# Reading the interface between a minibinder and TonB

The target is the energy transducer TonB from Burkholderiales, and the sequence here may represent just one domain. Its binding site combines a largely hydrophobic strand surface with a proline-rich loop, an acidic tail and several arginines.

Target sequence: MMQARTLRRLLTIATMGAAALLAACSSAPPAPAPAKSPEPAVAVPAPRPGPAATPKNASAAADARAYRQDAAKHLYGLNKSRIYKGRMPPLLYAIGVLQVEVDGNGGVQNISWMRAPNHAPEVVAEIERTVRAAAPFPVPARMGKVVYTDTWLWHKSGRFQLDTLTEGQD

Starting binder sequence: MSLREIVRRGADIFYEELGVSEEDYPQPSSWGEFLRAYRDYIESPQFDPEKFSRFIDRFLEFVQSQ

The binder has 66 residues and three helices. Helix 1 meets the target's loop at Pro89, helix 2 reaches from the target's tail to its Val97 and Met114, and helix 3 lies over target Ile95 and Arg115. Every structure, gain and loss described here is computed rather than measured. Each variant is compared with its parent, the best design up to that point.

## The faces of the helices

True or false: L35A with Y38D changes binding very little? False; predicted binding deteriorates sharply. In the parent's helix 2, Leu35 rests against target Leu153 and Thr166, while Tyr38 only grazes target Ile95 and Asp163. The variant cannot be placed confidently on TonB. Alanine plausibly leaves a hydrophobic gap, and aspartate brings negative charge near an acidic target residue, but either swap could be responsible. The starting design remains the parent.

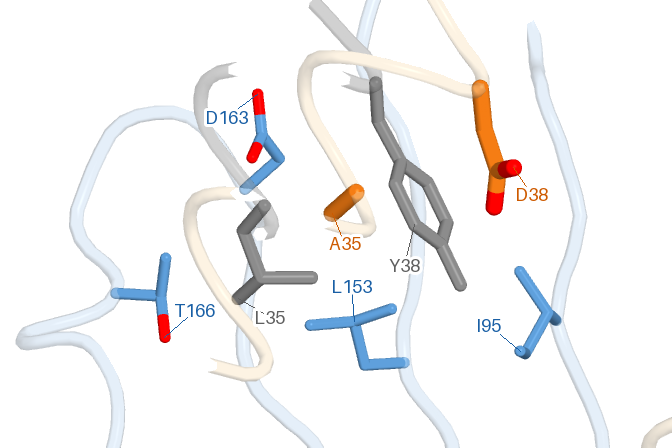
L35A and Y38D near target Ile95, Leu153, Asp163 and Thr166, with old side chains gray, new ones orange and target residues blue. These views use one predicted model apiece and draw its polar contacts as dashes; only those that persist from model to model count as bonds in the text.

Does L3P with L60V improve complementarity at the interface? No, modelled binding is far worse. Binder Leu3, in helix 1, contacts target Arg87 and Pro89, and binder Leu60, in helix 3, covers target Leu92 and Ile95. No reliable bound arrangement emerges after the swaps. Proline may disturb the start of its helix, while valine has less reach than leucine and suits a helix less well.

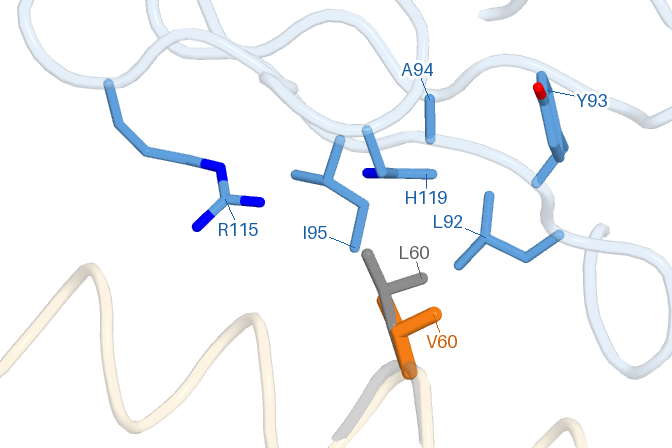
L60V laid onto the parent's pose, near target Leu92 and Ile95.

Does S30D with D57A improve binding, or is it a liability? The pair is predicted to be a serious liability. Binder Ser30 sits in a loop against target Asp170, so aspartate there could set two negative charges side by side. Binder Asp57, in helix 3, forms a salt bridge with target Arg115 that alanine cannot make. Both explanations are inferences, since the variant's position on the target is uncertain.

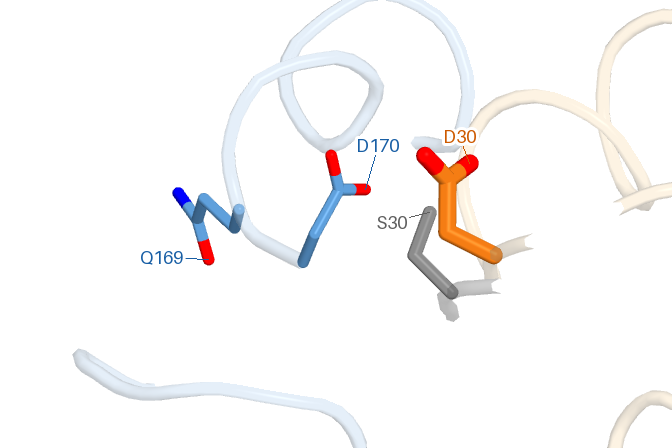
S30D beside target Gln169 and Asp170.

Does E43L with I56L weaken or strengthen binding? It greatly weakens computed binding. Glu43 in binder helix 2 pairs with target Arg65 and Arg68, and leucine has no charge to offer them. Ile56 in binder helix 3 fits against target Ile95 and Arg115, where leucine would keep the volume but change the branching. The variant finds no convincing fit, and the milder-looking swap cannot be assumed harmless.

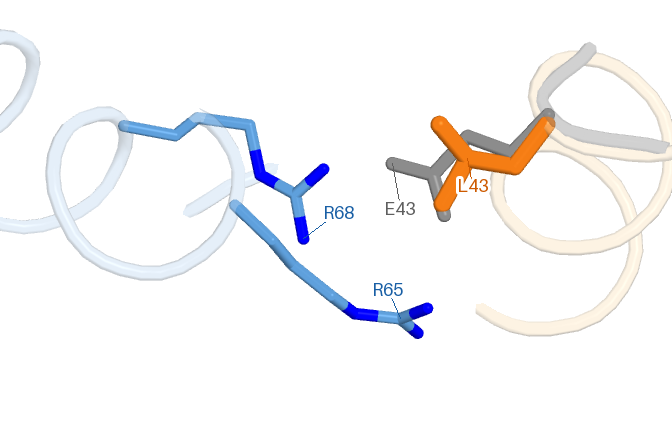
E43L laid onto the parent's pose, with target Arg65 and Arg68.

How would binding shift if the binder took on R36K and F52Y? It is predicted to weaken. Arg36 in binder helix 2 donates a hydrogen bond to the backbone of target Glu167, and Phe52 in binder helix 3 leans on target Val97. The new contacts are unresolved. Lysine keeps the charge but may miss that bond, while tyrosine may push a polar hydroxyl toward a nonpolar surface.

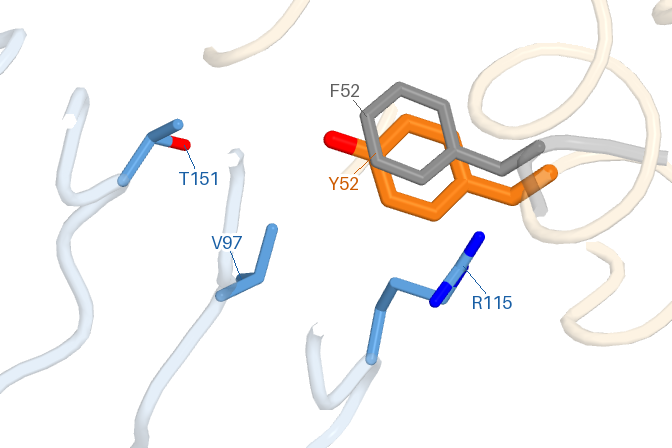
F52Y among target Val97, Arg115 and Thr151.

After L35H and R36V, does binding go down? Yes, predicted binding falls steeply. These helix 2 neighbors supply the parent's packing against target Leu153 and Thr166 and its hydrogen bond to target Glu167. The variant has no dependable placement. Histidine is more polar than leucine, and valine's side chain cannot form hydrogen bonds. Both variants lacking binder Leu35 fare badly, suggesting that its hydrophobic bulk matters, although neither isolates it.

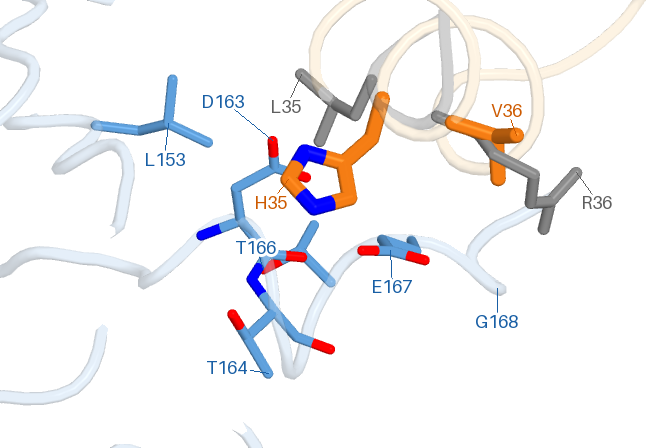
L35H and R36V laid onto the parent's pose, near target Leu153, Thr166 and Glu167.

## Backbone contacts and their surroundings

True or false: G32D with S53D leaves binding about where it is? False; computed binding deteriorates. Gly32 in binder helix 2 makes a backbone-to-backbone hydrogen bond with target Gln169, and the backbone of binder Ser53, in helix 3, bonds to target Arg115. Aspartate retains those backbone atoms, but its bulk and charge may hinder a close approach. With no trustworthy model of the complex, that remains a guess.

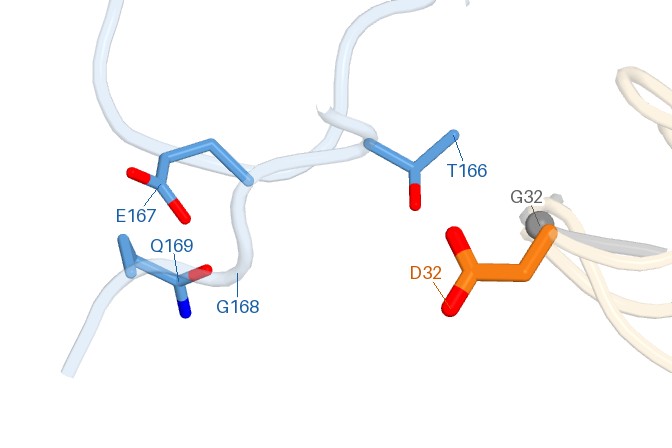
G32D beside target Thr166, Glu167, Gly168 and Gln169.

Does D48N with F55M make the binder a better match for TonB? Yes, predicted binding improves greatly. Neither binder position, 48 in a loop or 55 in helix 3, touches the target steadily before or after. Elsewhere, binder Leu3 trades target Arg87 for Asp170, and binder Leu35 gains contact with target Asp163. The contacts do not readily explain so large a gain; removing a charge or replacing a rigid ring may help the helices settle. Both swaps are carried forward in the new parent.

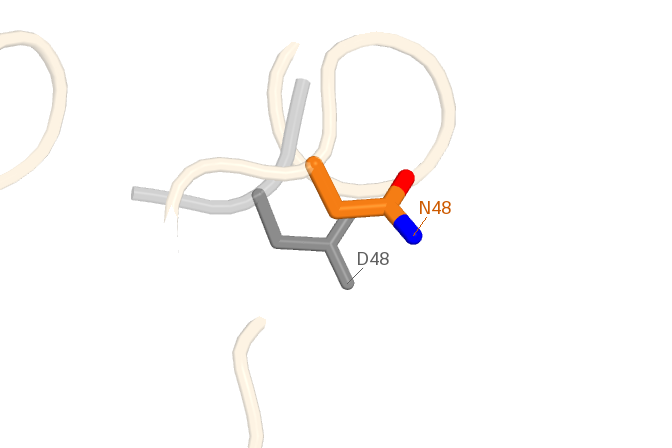
D48N, with no target residue close enough to be drawn.

## Along the target's strands and loops

Does F59A with L60A help binding, or is it a liability? It is a major liability in the prediction. Both helix 3 residues of the parent press against target Ile95, and Leu60 also reaches target Leu92. The variant lacks a credible docked position. Alanine is comfortable in a helix, so lost hydrophobic surface is a likelier explanation than poor helix propensity.

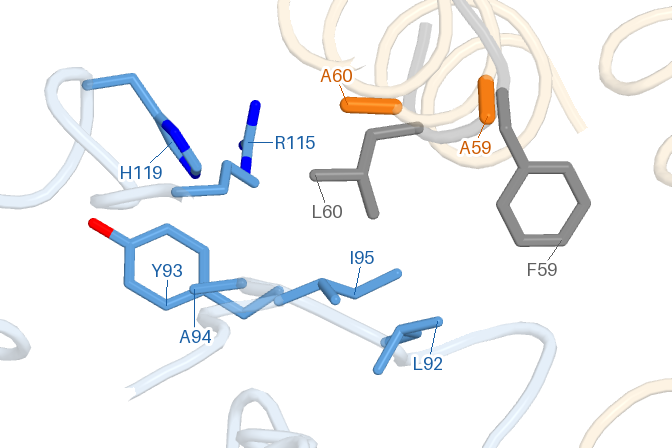
F59A and L60A laid onto the parent's pose, near target Leu92 and Ile95.

Does L3E with G32D weaken or strengthen binding? Modelled binding weakens greatly. Binder Leu3 lies against target Pro89, Gln169 and Asp170; glutamate instead forms a salt bridge with target Arg87 and touches Pro90. Binder Gly32 only brushes target Gln169 in this parent, whereas aspartate meets target Asp170. Meanwhile binder Trp31 loses target Pro89, Leu153 and Gln169, and joins binder Ile6 in gaining contact with target Pro90. The new salt bridge apparently cannot offset the rearranged packing and neighboring negative charges.

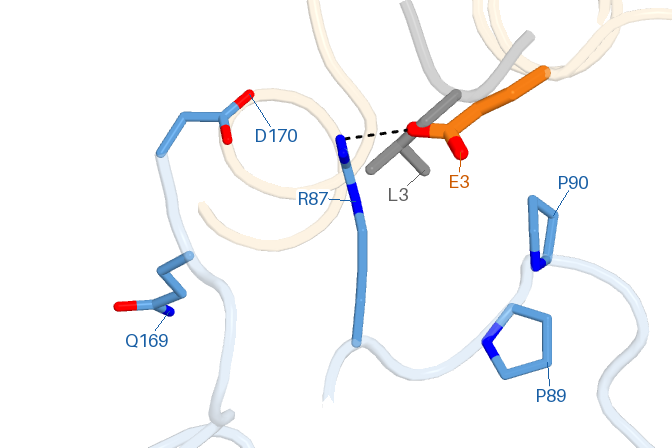
L3E with target Arg87, Pro89, Pro90, Gln169 and Asp170.

How would binding shift with R39A and F59L? It is expected to become much weaker. Arg39 in binder helix 2 sits near target Arg65 and Arg68, so removing it could relieve repulsion. Yet it also packs against that same Arg68 and forms a salt bridge with target Asp163. Replacing binder Phe59 takes an aromatic ring off target Ile95. The variant's contacts cannot be established, but these losses may outweigh any relief.

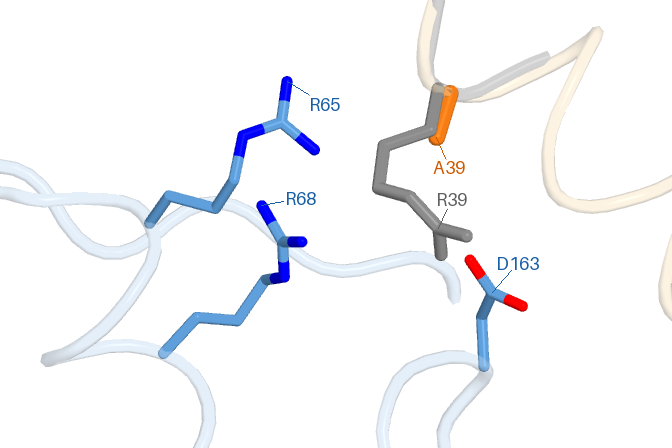
R39A laid onto the parent's pose, with target Arg65, Arg68 and Asp163.

Does binding drop after I6A and D57Q? Yes, computed binding drops a long way. Ile6 in binder helix 1 touches the ring of target Pro89, which alanine may not reach. Glutamine at binder position 57 stays polar but cannot form the salt bridge to target Arg115. No clear binding mode emerges. Both variants that neutralize Asp57 do poorly, which fits a role for its charge, though each carries another swap.

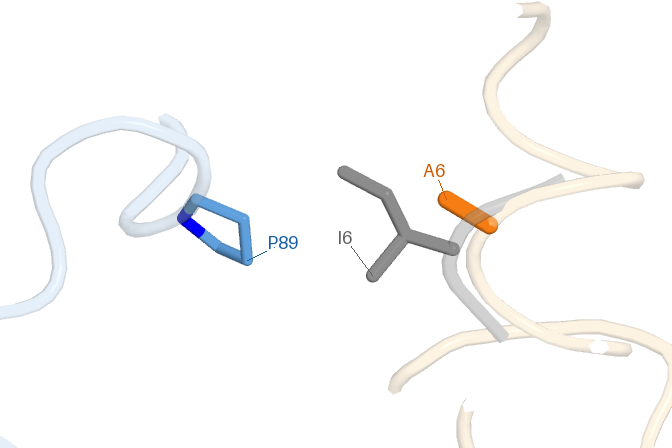
I6A laid onto the parent's pose, beside target Pro89.

True or false: S30E with W31V makes little difference to binding? False; predicted binding is far poorer. Trp31 in binder helix 2 spans target Pro89, Leu92, Leu153 and Gln169, a spread that valine is probably too small to cover. Binder Ser30 merely skims target Gln169 and Asp170, and glutamate would again add negative charge beside the acidic tail. Where this variant would sit is unclear.

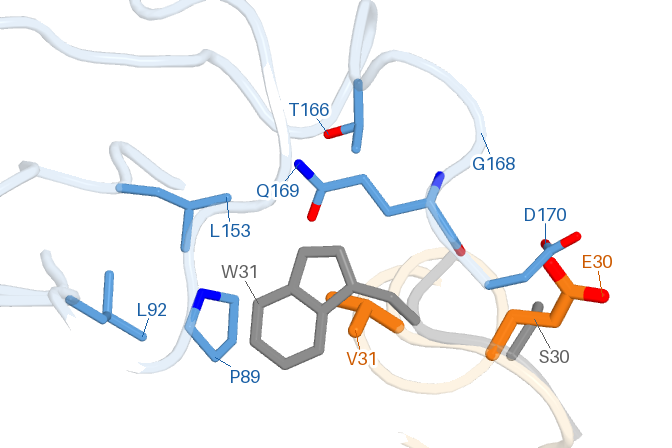
W31V and S30E laid onto the parent's pose, near target Pro89, Leu92, Leu153, Gln169 and Asp170.

## The middle of helices 2 and 3

Does Y38L with D40E improve the fit to TonB? Yes, modelled binding improves. Neither of these binder helix 2 positions has a steady target contact before or after; Asp40's original salt bridge to target Arg65 is already absent in the parent. Binder Glu43 even loses its own bridge to target Arg65, so the contacts do not explain the gain. Leucine and glutamate favor helices more than the residues they replace and may steady helix 2. This variant becomes the parent.

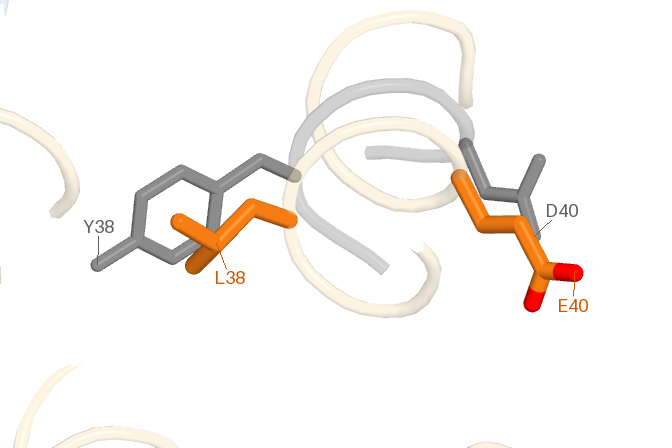
D40E and Y38L, with no target residue close enough to be drawn.

Is S53D with I56E an improvement or a liability? It is a severe liability for predicted binding. The parent's Ser53 bonds through its backbone to target Arg115, and its Ile56 nestles against target Ile95 and Arg115. Acids might seem suited to that arginine, yet the variant cannot be positioned with confidence. One likely cost is placing a charged glutamate against the target's hydrophobic Ile95.

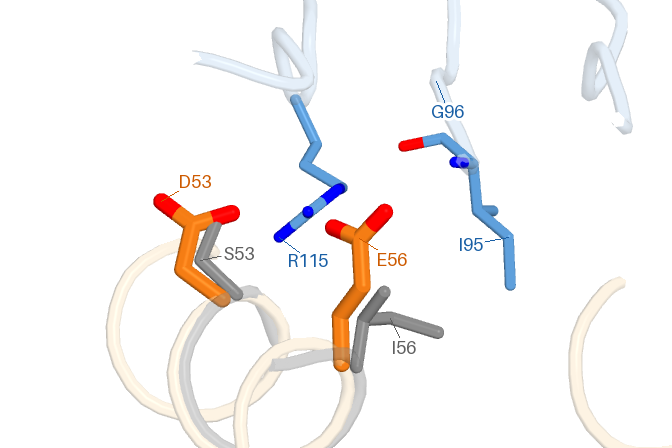
I56E and S53D laid onto the parent's pose, with target Ile95, Gly96 and Arg115.

Does I42E with S53D weaken or strengthen binding? Computed binding weakens sharply. Ile42 in binder helix 2 covers target Val97 and Met114; glutamate keeps the former, loses the latter and hydrogen bonds to target Thr151. Binder position 53 exchanges its backbone bond to target Arg115 for a salt bridge. These polar gains may not repay the cost of lost packing and of stripping water from a charge. S53D has now appeared in three poorer variants, though never alone.

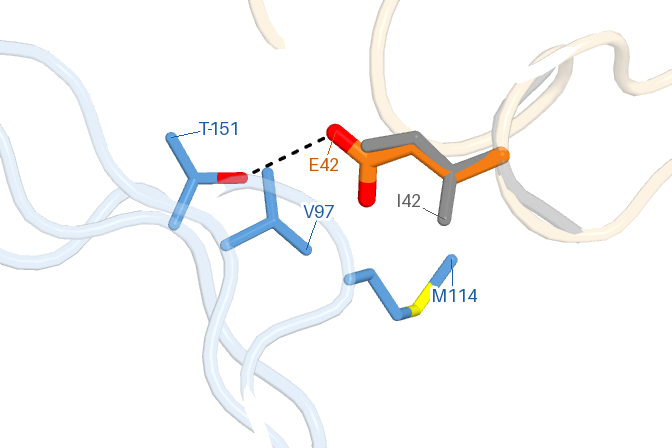
I42E with the parent laid onto the variant's pose, near target Val97, Met114 and Thr151.

How would binding shift if the binder took on I56M and L60V? It is predicted to weaken greatly. Binder Met56 still contacts target Ile95 and Arg115, but binder Val60 holds only target Ile95 and loses Leu92. Hydrogen bonds also vanish between binder Ser53 and target Arg115, and between binder Gln64 and the backbone of target Leu92. The seating of helix 3 seems to depend on side-chain shape as well as hydrophobicity.

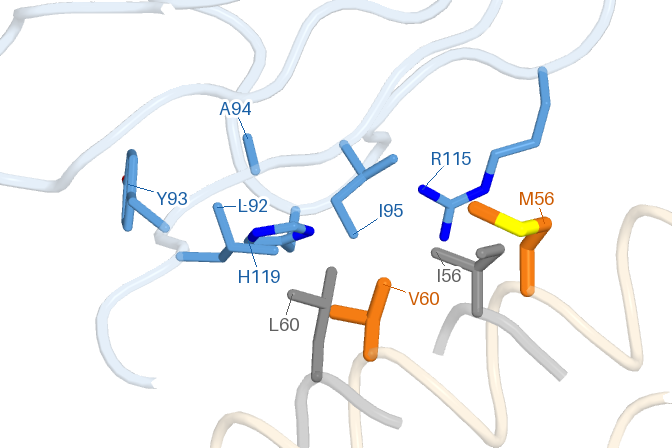
L60V and I56M near target Leu92, Ile95 and Arg115.

## The whole interface

The best design carries Y38L, D40E, D48N and F55M. It is predicted to bind far better than the starting design, and its interface is modelled with confidence.

Final binder sequence: MSLREIVRRGADIFYEELGVSEEDYPQPSSWGEFLRALREYIESPQFNPEKFSRMIDRFLEFVQSQ

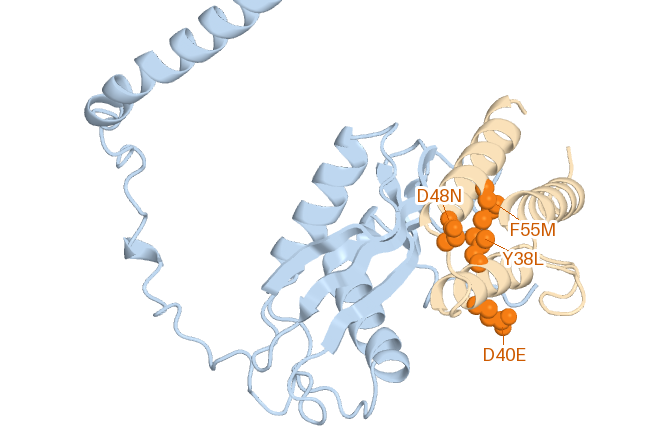
The final complex, with the target pale blue, the binder pale orange and side chains that differ from the start as orange spheres.

So what does TonB want from a binder? Because the swaps come in pairs, individual roles are inferred. The predictions favor large, well-fitted hydrophobic side chains: binder Leu3, Ile6 and Trp31 around target Pro89; binder Leu35 against target Leu153; binder Ile42, Phe47 and Phe52 over the target's Val97 and Met114 patch; and binder Ile56, Phe59 and Leu60 on target Ile95.

Around that surface, they favor matched charges, with binder Arg39, Glu43 and Asp57 facing target Asp163, Arg68 and Arg115, respectively, supported by hydrogen bonds from the binder's Ser53 backbone and Gln64. They disfavor shrinking or reshaping the hydrophobic contacts, putting charge into them, and adding acids near the target's tail. The predicted gains come from keeping the contact residues and adjusting positions that have no steady hold on the target.